# Substitutions in a minibinder against a Polaribacter TonB C-terminal domain-containing protein

The target is a TonB C-terminal domain-containing protein from Polaribacter.

Target sequence: MKKLSIVLVISLMTVFSSFANNNDDKVKEEVNNKLRNKIENLLGDYQNILDNSEEKTSVKFLINRKGEIIVLSVNTNKQNIANYIKTKLNYKRTAIKNVKFLKAYTLPIKFVKE

Starting minibinder: SDELEELKKDALEAVKYNNKDFVGDKKLRKRFDKKVKKVFKKIKSEDELLNIFDLLVGFFKKGDLEGYLIFLKAA

This is the structural model for those sequences.
Amino acid sequence: MKKLSIVLVISLMTVFSSFANNNDDKVKEEVNNKLRNKIENLLGDYQNILDNSEEKTSVKFLINRKGEIIVLSVNTNKQNIANYIKTKLNYKRTAIKNVKFLKAYTLPIKFVKE
Amino acid sequence: SDELEELKKDALEAVKYNNKDFVGDKKLRKRFDKKVKKVFKKIKSEDELLNIFDLLVGFFKKGDLEGYLIFLKAA
């Protein structure tokens, strides 16, 4: 039994600053959870890119009207990690309702070597 | 509006980030980045921004450098 694919659990961070009532907050949380789950699946098996026991980064991205992820930046000095994340995510379609188009989403990512 | 300007800023950063893979020549890439910035400056609505962004992403996905160049010249 392996625990190798412990990909990051979550922070719900959006750069989108908006005061919203409770209904809007629930919709945002649901969208963020679905985005996180989709991205975790897309990142797949990352074990062979890790030099260290863990790597912490974040990805900032937009969603276009086709539901495609467009990577805006990856916060790391390690180009192989940034390229891995960009390659796995860029242009991938999501089927997530209520996503706000062209609003920046930020997802913290923690890769853990097993 | 302030919200539209924030959307333009993020969309422009995304275009610039993806231009690095699409346009290898550094001088040409800087010219394209400058031209895209001028195109975004003229955008007056979120719908217009969405349309332009989708068009630009289309060039990136297809590897259509010629179409990208033609679009930027016409803009």

All structures and binding effects here are model predictions, and experiments might show otherwise.

## Helix 1 and the surface around target Leu72

In step 1, with Asp10→Ile/Glu46→Met in the binder, predicted affinity stays near that of the starting design, which remains the reference, meaning the best design so far. In helix 1, Asp10 lies against target Leu72, whereas Ile10 meets target Ala104. In helix 3, Met46 gives up a marginal contact with target Phe101. Binder Glu13 gains a salt bridge to target Lys60 while Ala14 loses target Leu62, so gains and losses may cancel.

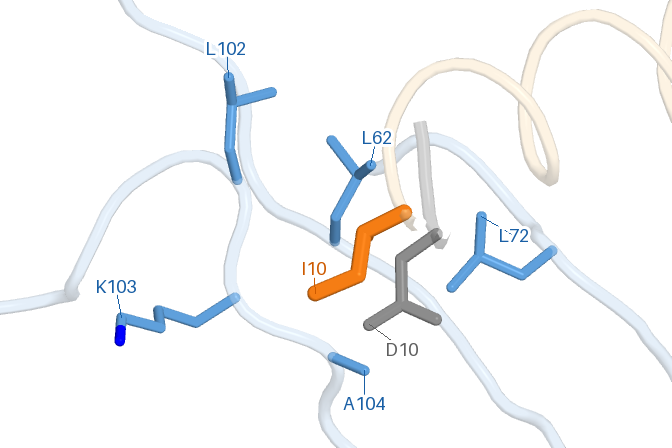
Asp10→Ile near target Leu72 and Ala104, with the old side chain gray, the new one orange and target residues blue. Dashes in these pictures mark polar contacts in a single prediction; the discussion ignores those that don't recur across predictions.

Step 2 examines Glu3→Lys/Ala14→Gln/Asn51→Phe. Predicted binding is greatly diminished, and no reliable complex emerges. In the reference, Glu3 pairs with target Lys103, Ala14 nestles against target Leu62 and Leu72, and Asn51 hydrogen-bonds to target Arg65. Charge repulsion, crowding and a lost hydrogen bond are all plausible causes, but they cannot be separated.

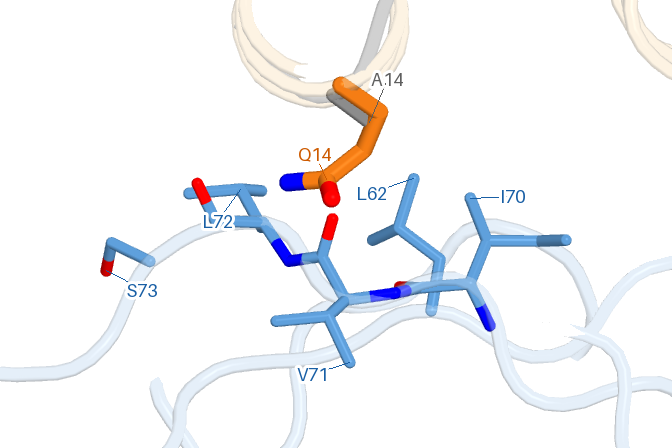
Ala14→Gln laid onto the reference pose, near target Leu62, Ile70 and Leu72.

Step 3, Ala14→Ile/Tyr17→Met/Asn18→Ser, gives a far worse predicted binder, again without a dependable pose. The original Tyr17 lies across target Val71, Leu72, Ser73 and Lys86, while Asn18 hydrogen-bonds to target Asn90, Tyr91 and the Val71 backbone. Serine may be too short for that network, and isoleucine too bulky for position 14.

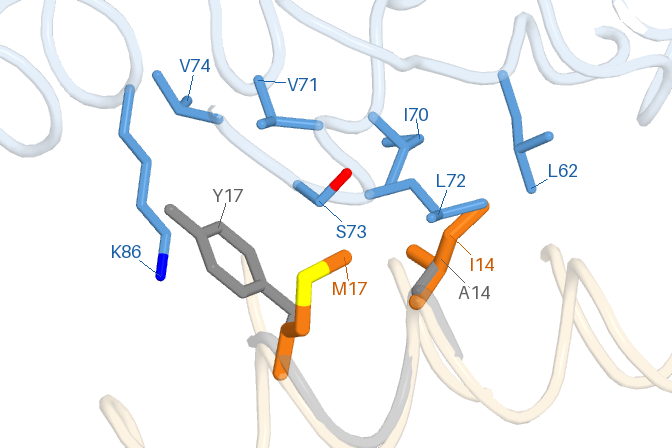
Tyr17→Met and Ala14→Ile laid onto the reference pose, near target Leu62, Leu72 and Lys86.

## The target loops around Lys66 and Leu102

In step 4, the Leu50→Phe/Gly58→Glu mutant looks like an improvement in predicted binding and becomes the reference. Both positions lie in helix 3. Phe50 keeps the leucine's contacts with target Arg65 and Leu102 and also reaches Phe101. Glu58 forms a salt bridge to target Lys66 where glycine offered no lasting contact, although it approaches the like-charged target Glu68. Either substitution could be responsible, and replacing glycine may also steady the helix.

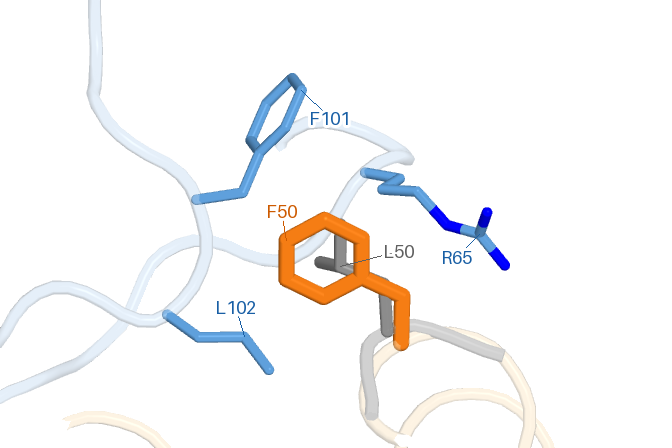
Leu50→Phe beside target Arg65, Phe101 and Leu102.

With Asp10→Asn in step 5, affinity is predicted to increase, and the variant becomes the reference. The residue shifts from target Leu72 to Leu62 and hydrogen-bonds to the backbone of target Leu102. Unlike aspartate, asparagine can donate a hydrogen bond and brings no charge to this leucine-rich surface, which probably explains the gain. The salt bridge from binder Glu13 to target Lys60 also appears, though it accompanied no gain in step 1.

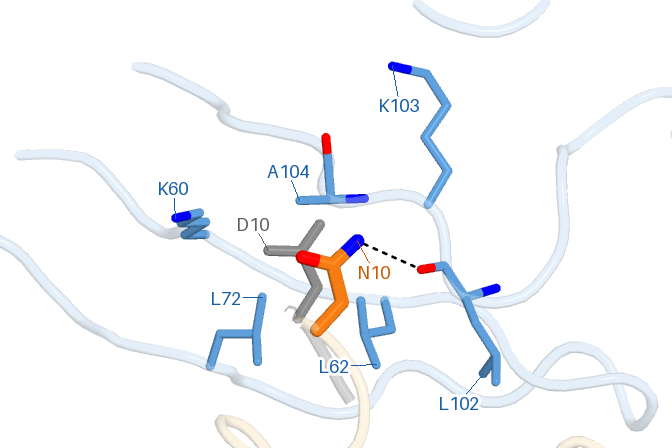
Asp10→Asn among target Leu62, Leu72 and Leu102.

## The region around target Lys86

Step 6 tests Asn18→Asp. Predicted binding is essentially unaffected, and the reference stands. Asp18 retains the hydrogen bonds to target Asn90 and Tyr91 and adds a salt bridge to target Lys86, while binder Ala14 loses target Leu72. The new ion pair may only repay the cost of drawing a charge out of water.

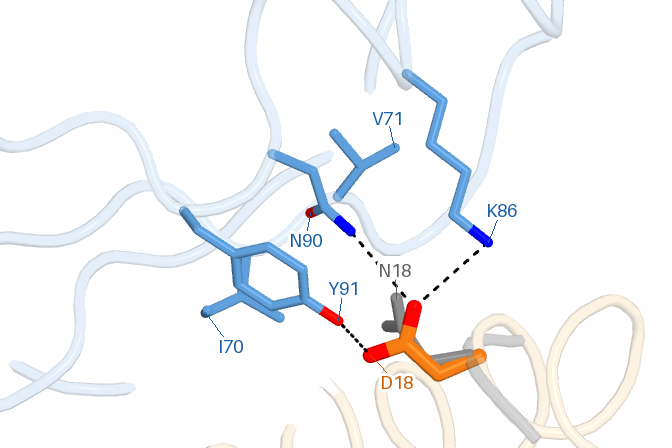
Asn18→Asp near target Lys86, Asn90 and Tyr91.

Step 7, Tyr17→Gly, brings no appreciable change in predicted binding and is not retained. The tyrosine's contacts with target Val71, Leu72, Ser73 and Lys86 vanish. Binder Ala14, Asn18 and Asp21 also lose their links to target Leu72, Asn90 and Lys86, respectively. The contacts do not explain this tolerance, but it warns that a broad footprint need not be essential.

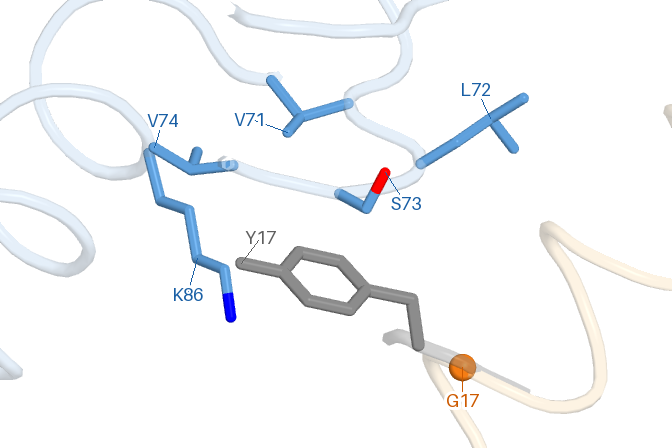
Tyr17→Gly opposite target Val71, Leu72, Ser73 and Lys86.

## The patch around target Leu62 and Ile70

In step 8, the Phe53→Ser/Glu58→Trp mutant appears to be a setback for predicted affinity. Phe53 of helix 3 covers target Leu62, Asn64, Ile70 and Leu102, whereas serine only grazes Leu102. Trp58 replaces the salt bridge to target Lys66 with a glancing contact. Lost hydrophobic burial and lost charge pairing could both contribute.

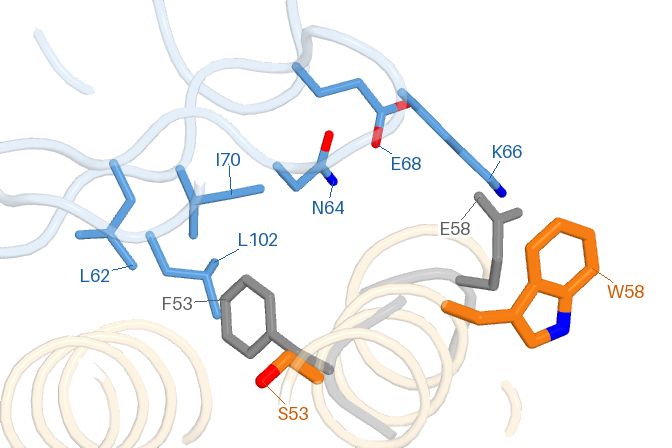
Phe53→Ser and Glu58→Trp near target Leu62, Lys66, Ile70 and Leu102.

With Ala14→Arg in step 9, affinity is expected to fall sharply, and no credible bound arrangement is found. Ala14 rests against target Leu72, and a long, charged side chain probably cannot fit in its place. Because this substitution stands alone, it strengthens the suspicion that position 14 contributed to the losses in steps 2 and 3.

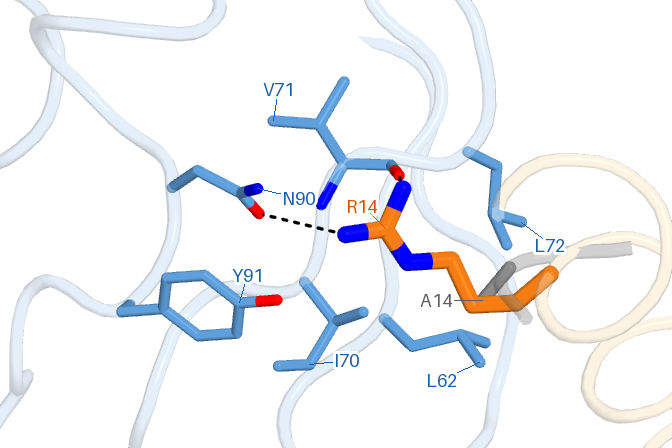
Ala14→Arg near target Leu62, Ile70, Leu72 and Tyr91.

Step 10 considers Asn10→Gln/Phe53→Leu/Phe60→Glu. Modelled binding is much weakened. Gln10 still touches target Leu62 but loses the hydrogen bond to the target Leu102 backbone. Leu53 keeps target Ile70 and Leu102 but misses Leu62 and Asn64, and binder Val57 loses Ile70. Glu60 stays against target Tyr91 and adds a hydrogen bond to it. This and other new polar contacts, including a salt bridge from binder Asp47 to target Arg65, apparently cannot offset the losses.

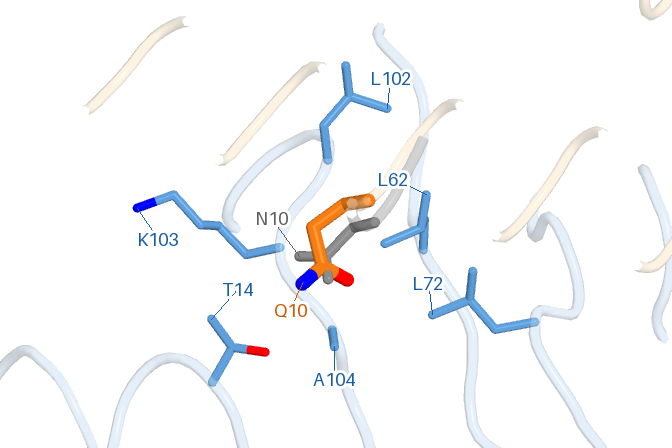
Asn10→Gln near target Leu62, Leu72 and Leu102.

## Contacts with target Ser73, Arg65 and Tyr91

Step 11, Tyr17→Glu/Asp54→Met, yields a much poorer predicted binder, which adopts a different pose. Glu17 has no persistent partner, and Met54, replacing an aspartate paired with target Arg65, lies against target Met13. Since glycine is tolerated at position 17, losing the ring seems an insufficient explanation. The added charge there, or the loss of the Asp54 salt bridge, may dislodge the binder.

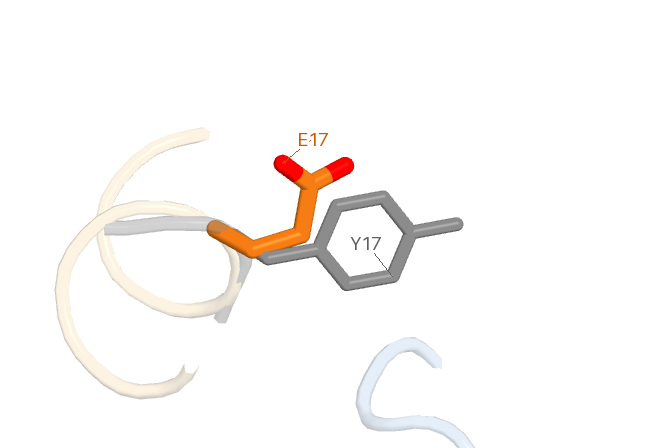
Tyr17→Glu with the old binder laid onto the new pose, where no target residue is near enough to be drawn.

In step 12, the Val57→Ala mutant looks weaker in the prediction. Valine, in helix 3, sits against target Ile70 and Tyr91, while alanine merely brushes these and Asn64. Binder Phe53 also loses target Asn64. Removing two methyl groups probably leaves this hydrophobic site underfilled.

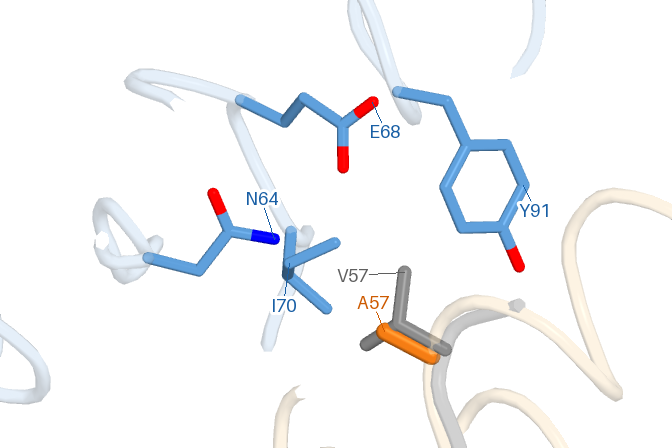
Val57→Ala facing target Asn64, Ile70 and Tyr91.

With Ala11→Ser/Tyr17→Met in step 13, predicted affinity decreases. Ser11, like alanine, only skims target Leu62 and Leu102. Met17 keeps target Leu72 and Ser73 but loses Val71 and Lys86. As glycine sheds all of these without penalty, a hydroxyl near the target leucines may be the liability, although serine is not tested alone.

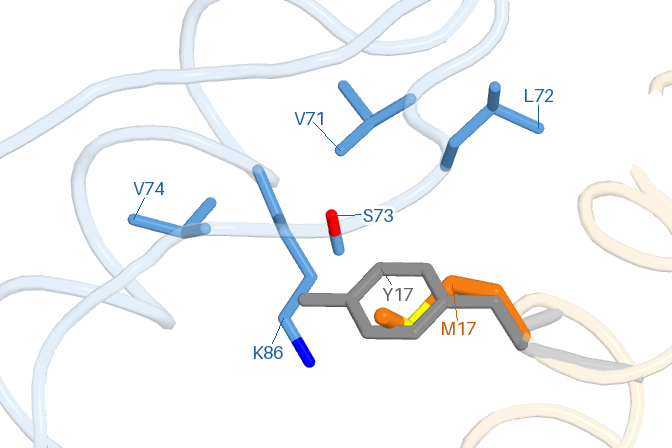
Tyr17→Met beside target Val71, Leu72, Ser73 and Lys86.

Step 14 examines Tyr17→Trp/Phe60→Gln/Lys61→Gln. Predicted binding is about the same, so the reference is kept. Tryptophan preserves the tyrosine's contacts and extends to target Val74. In helix 3, Gln60 largely withdraws from target Tyr91, while Gln61 still touches it but forfeits the salt bridge to target Glu68. The larger ring may offset these losses, or none of the changes may matter much.

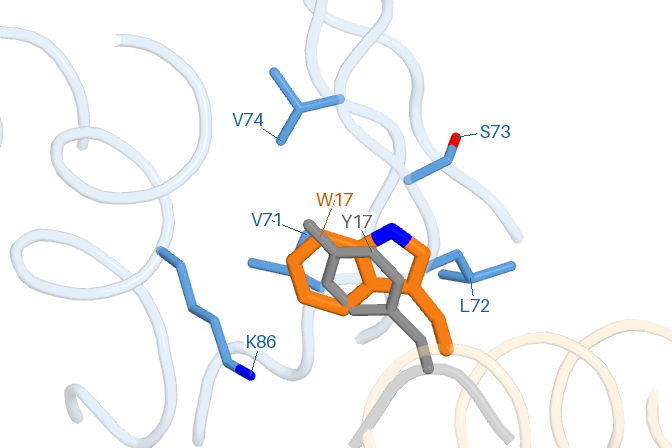
Tyr17→Trp along target Val71, Leu72, Ser73, Val74 and Lys86.

## Target Phe101 and the neighboring leucines

Step 15, Leu7→Gln/Glu13→Ile/Phe50→Leu, produces a better predicted binder, which becomes the reference. Gln7 keeps the leucine's contact with target Leu102 and adds a hydrogen bond to the backbone of target Phe101. Ile13 gives up the salt bridge to target Lys60 but offers target Leu72 a hydrophobic partner. The restored Leu50 touches target Arg65, Phe101 and Leu102, as phenylalanine did. Binder Asp47 gains a salt bridge to target Arg65, and Asp54 a hydrogen bond to target Asn64, while a few helix 1 contacts lapse. No single substitution can be credited.

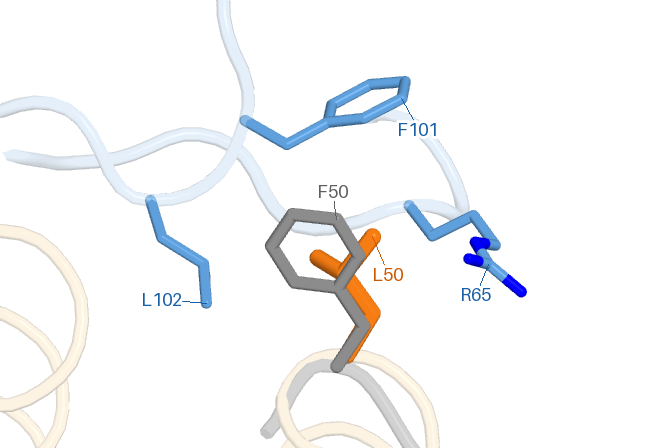
Phe50→Leu beside target Arg65, Phe101 and Leu102.

In step 16, the Ala11→Glu mutant appears far worse in predicted binding, with no trustworthy pose. Ala11 makes only light contact with target Leu62, yet this substitution alone disrupts the modelled complex. The position probably faces a confined, nonpolar space that accepts neither bulk nor charge.

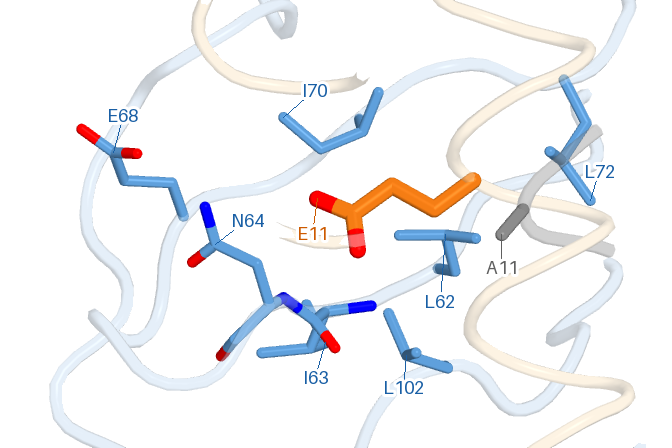
Ala11→Glu laid onto the reference pose, near target Leu62, Ile70 and Leu102.

With Ala11→Asp/Tyr17→Ser/Asp47→Glu in step 17, expected affinity drops steeply, and the binder again cannot be placed reliably. Ser17 removes the ring that lies along target Val71 to Ser73, and Glu47 lengthens a side chain paired with target Arg65. In light of step 16, the carboxylate at position 11 is the likeliest cause, though it is not isolated here.

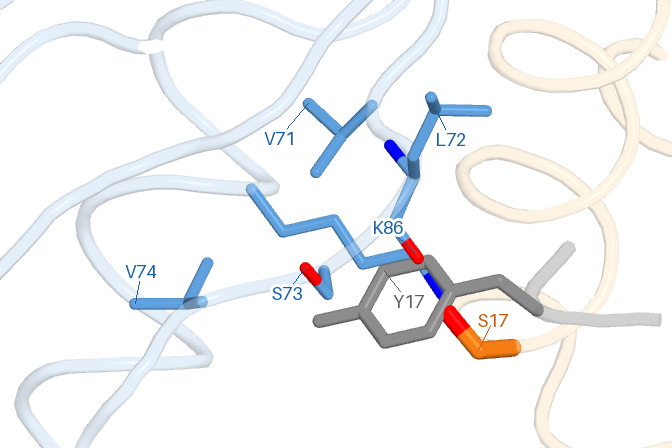
Tyr17→Ser laid onto the reference pose, opposite target Leu72, Ser73 and Lys86.

## The surface spanning target Ile70, Val71 and Tyr91

Step 18 tests Glu46→Asn/Val57→Gln. Predicted binding is severely reduced. Asn46 loses only a faint contact with target Phe101, whereas Gln57 keeps target Ile70 but loses Tyr91. In helix 1, Tyr17 loses its backbone hydrogen bond with target Lys86, and Asn18 its bonds to target Val71 and Asn90. Together with step 12, this suggests that a well-fitted nonpolar residue at position 57 helps seat both helices.

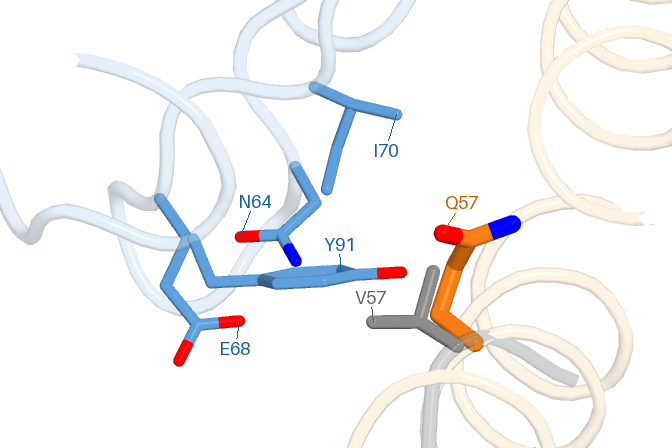
Val57→Gln facing target Ile70 and Tyr91.

Step 19, Ala14→Thr/Tyr17→Leu/Lys61→Gln, gives a far weaker predicted binder. Thr14, like alanine, lightly touches target Leu62, Ile70 and Leu72, but it loses Val71. Leu17 retains only a slight contact with target Leu72, and Gln61 lacks the salt bridge to target Glu68. Binder Ile13 loses target Leu72, and Asn18 its hydrogen bonds to target Val71 and Asn90. Changes at positions 17 and 61 are tolerated in steps 7 and 14, so the branched threonine may be levering helix 1 away.

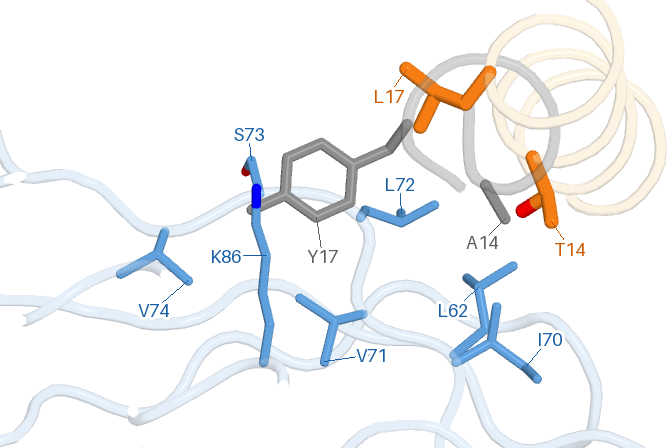
Tyr17→Leu and Ala14→Thr near target Leu62, Val71, Leu72 and Lys86.

## What the target asks of a binder

The best design is that of step 15, which carries Leu7→Gln/Asp10→Asn/Glu13→Ile/Gly58→Glu relative to the start. It is predicted to bind far better than the starting design, and its interface is modelled with confidence.

Final minibinder: SDELEEQKKNALIAVKYNNKDFVGDKKLRKRFDKKVKKVFKKIKSEDELLNIFDLLVEFFKKGDLEGYLIFLKAA

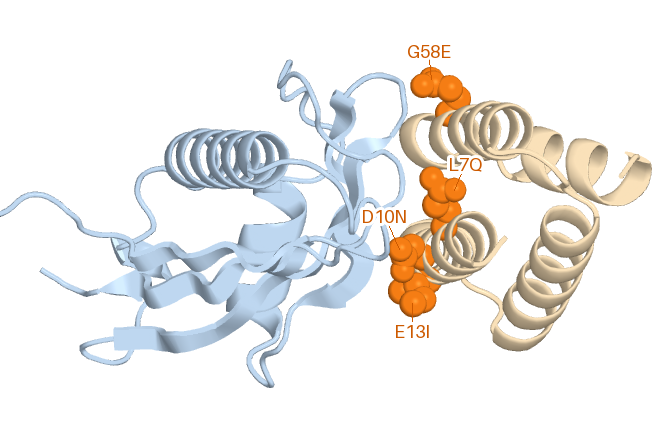
The final complex, with the target pale blue, the binder pale orange and side chains that differ from the start as orange spheres.

The predictions favor a hydrophobic center on helix 3, with binder Phe53 covering target Leu62, Ile70 and Leu102, and Val57 fitted against target Ile70 and Tyr91. Leucine suffices at position 50. On helix 1, they favor alanine at positions 11 and 14, where every variant carrying a replacement fares worse.

Around this center, they favor neutral amides that reach the target backbone: Asn10 to Leu102 and, with less direct evidence, Gln7 to Phe101. Binder Ile13 against target Leu72, and acidic residues at positions 47, 54 and 58 facing the target's Asn64 to Lys66 stretch, belong to the best design, though none is tested alone. Position 18 accepts asparagine or aspartate. Tyr17 makes broad contact, but its ring appears dispensable in at least one background.

The changes to avoid, according to the predictions, are added bulk or charge at positions 11 and 14, and smaller or polar side chains at positions 53 and 57.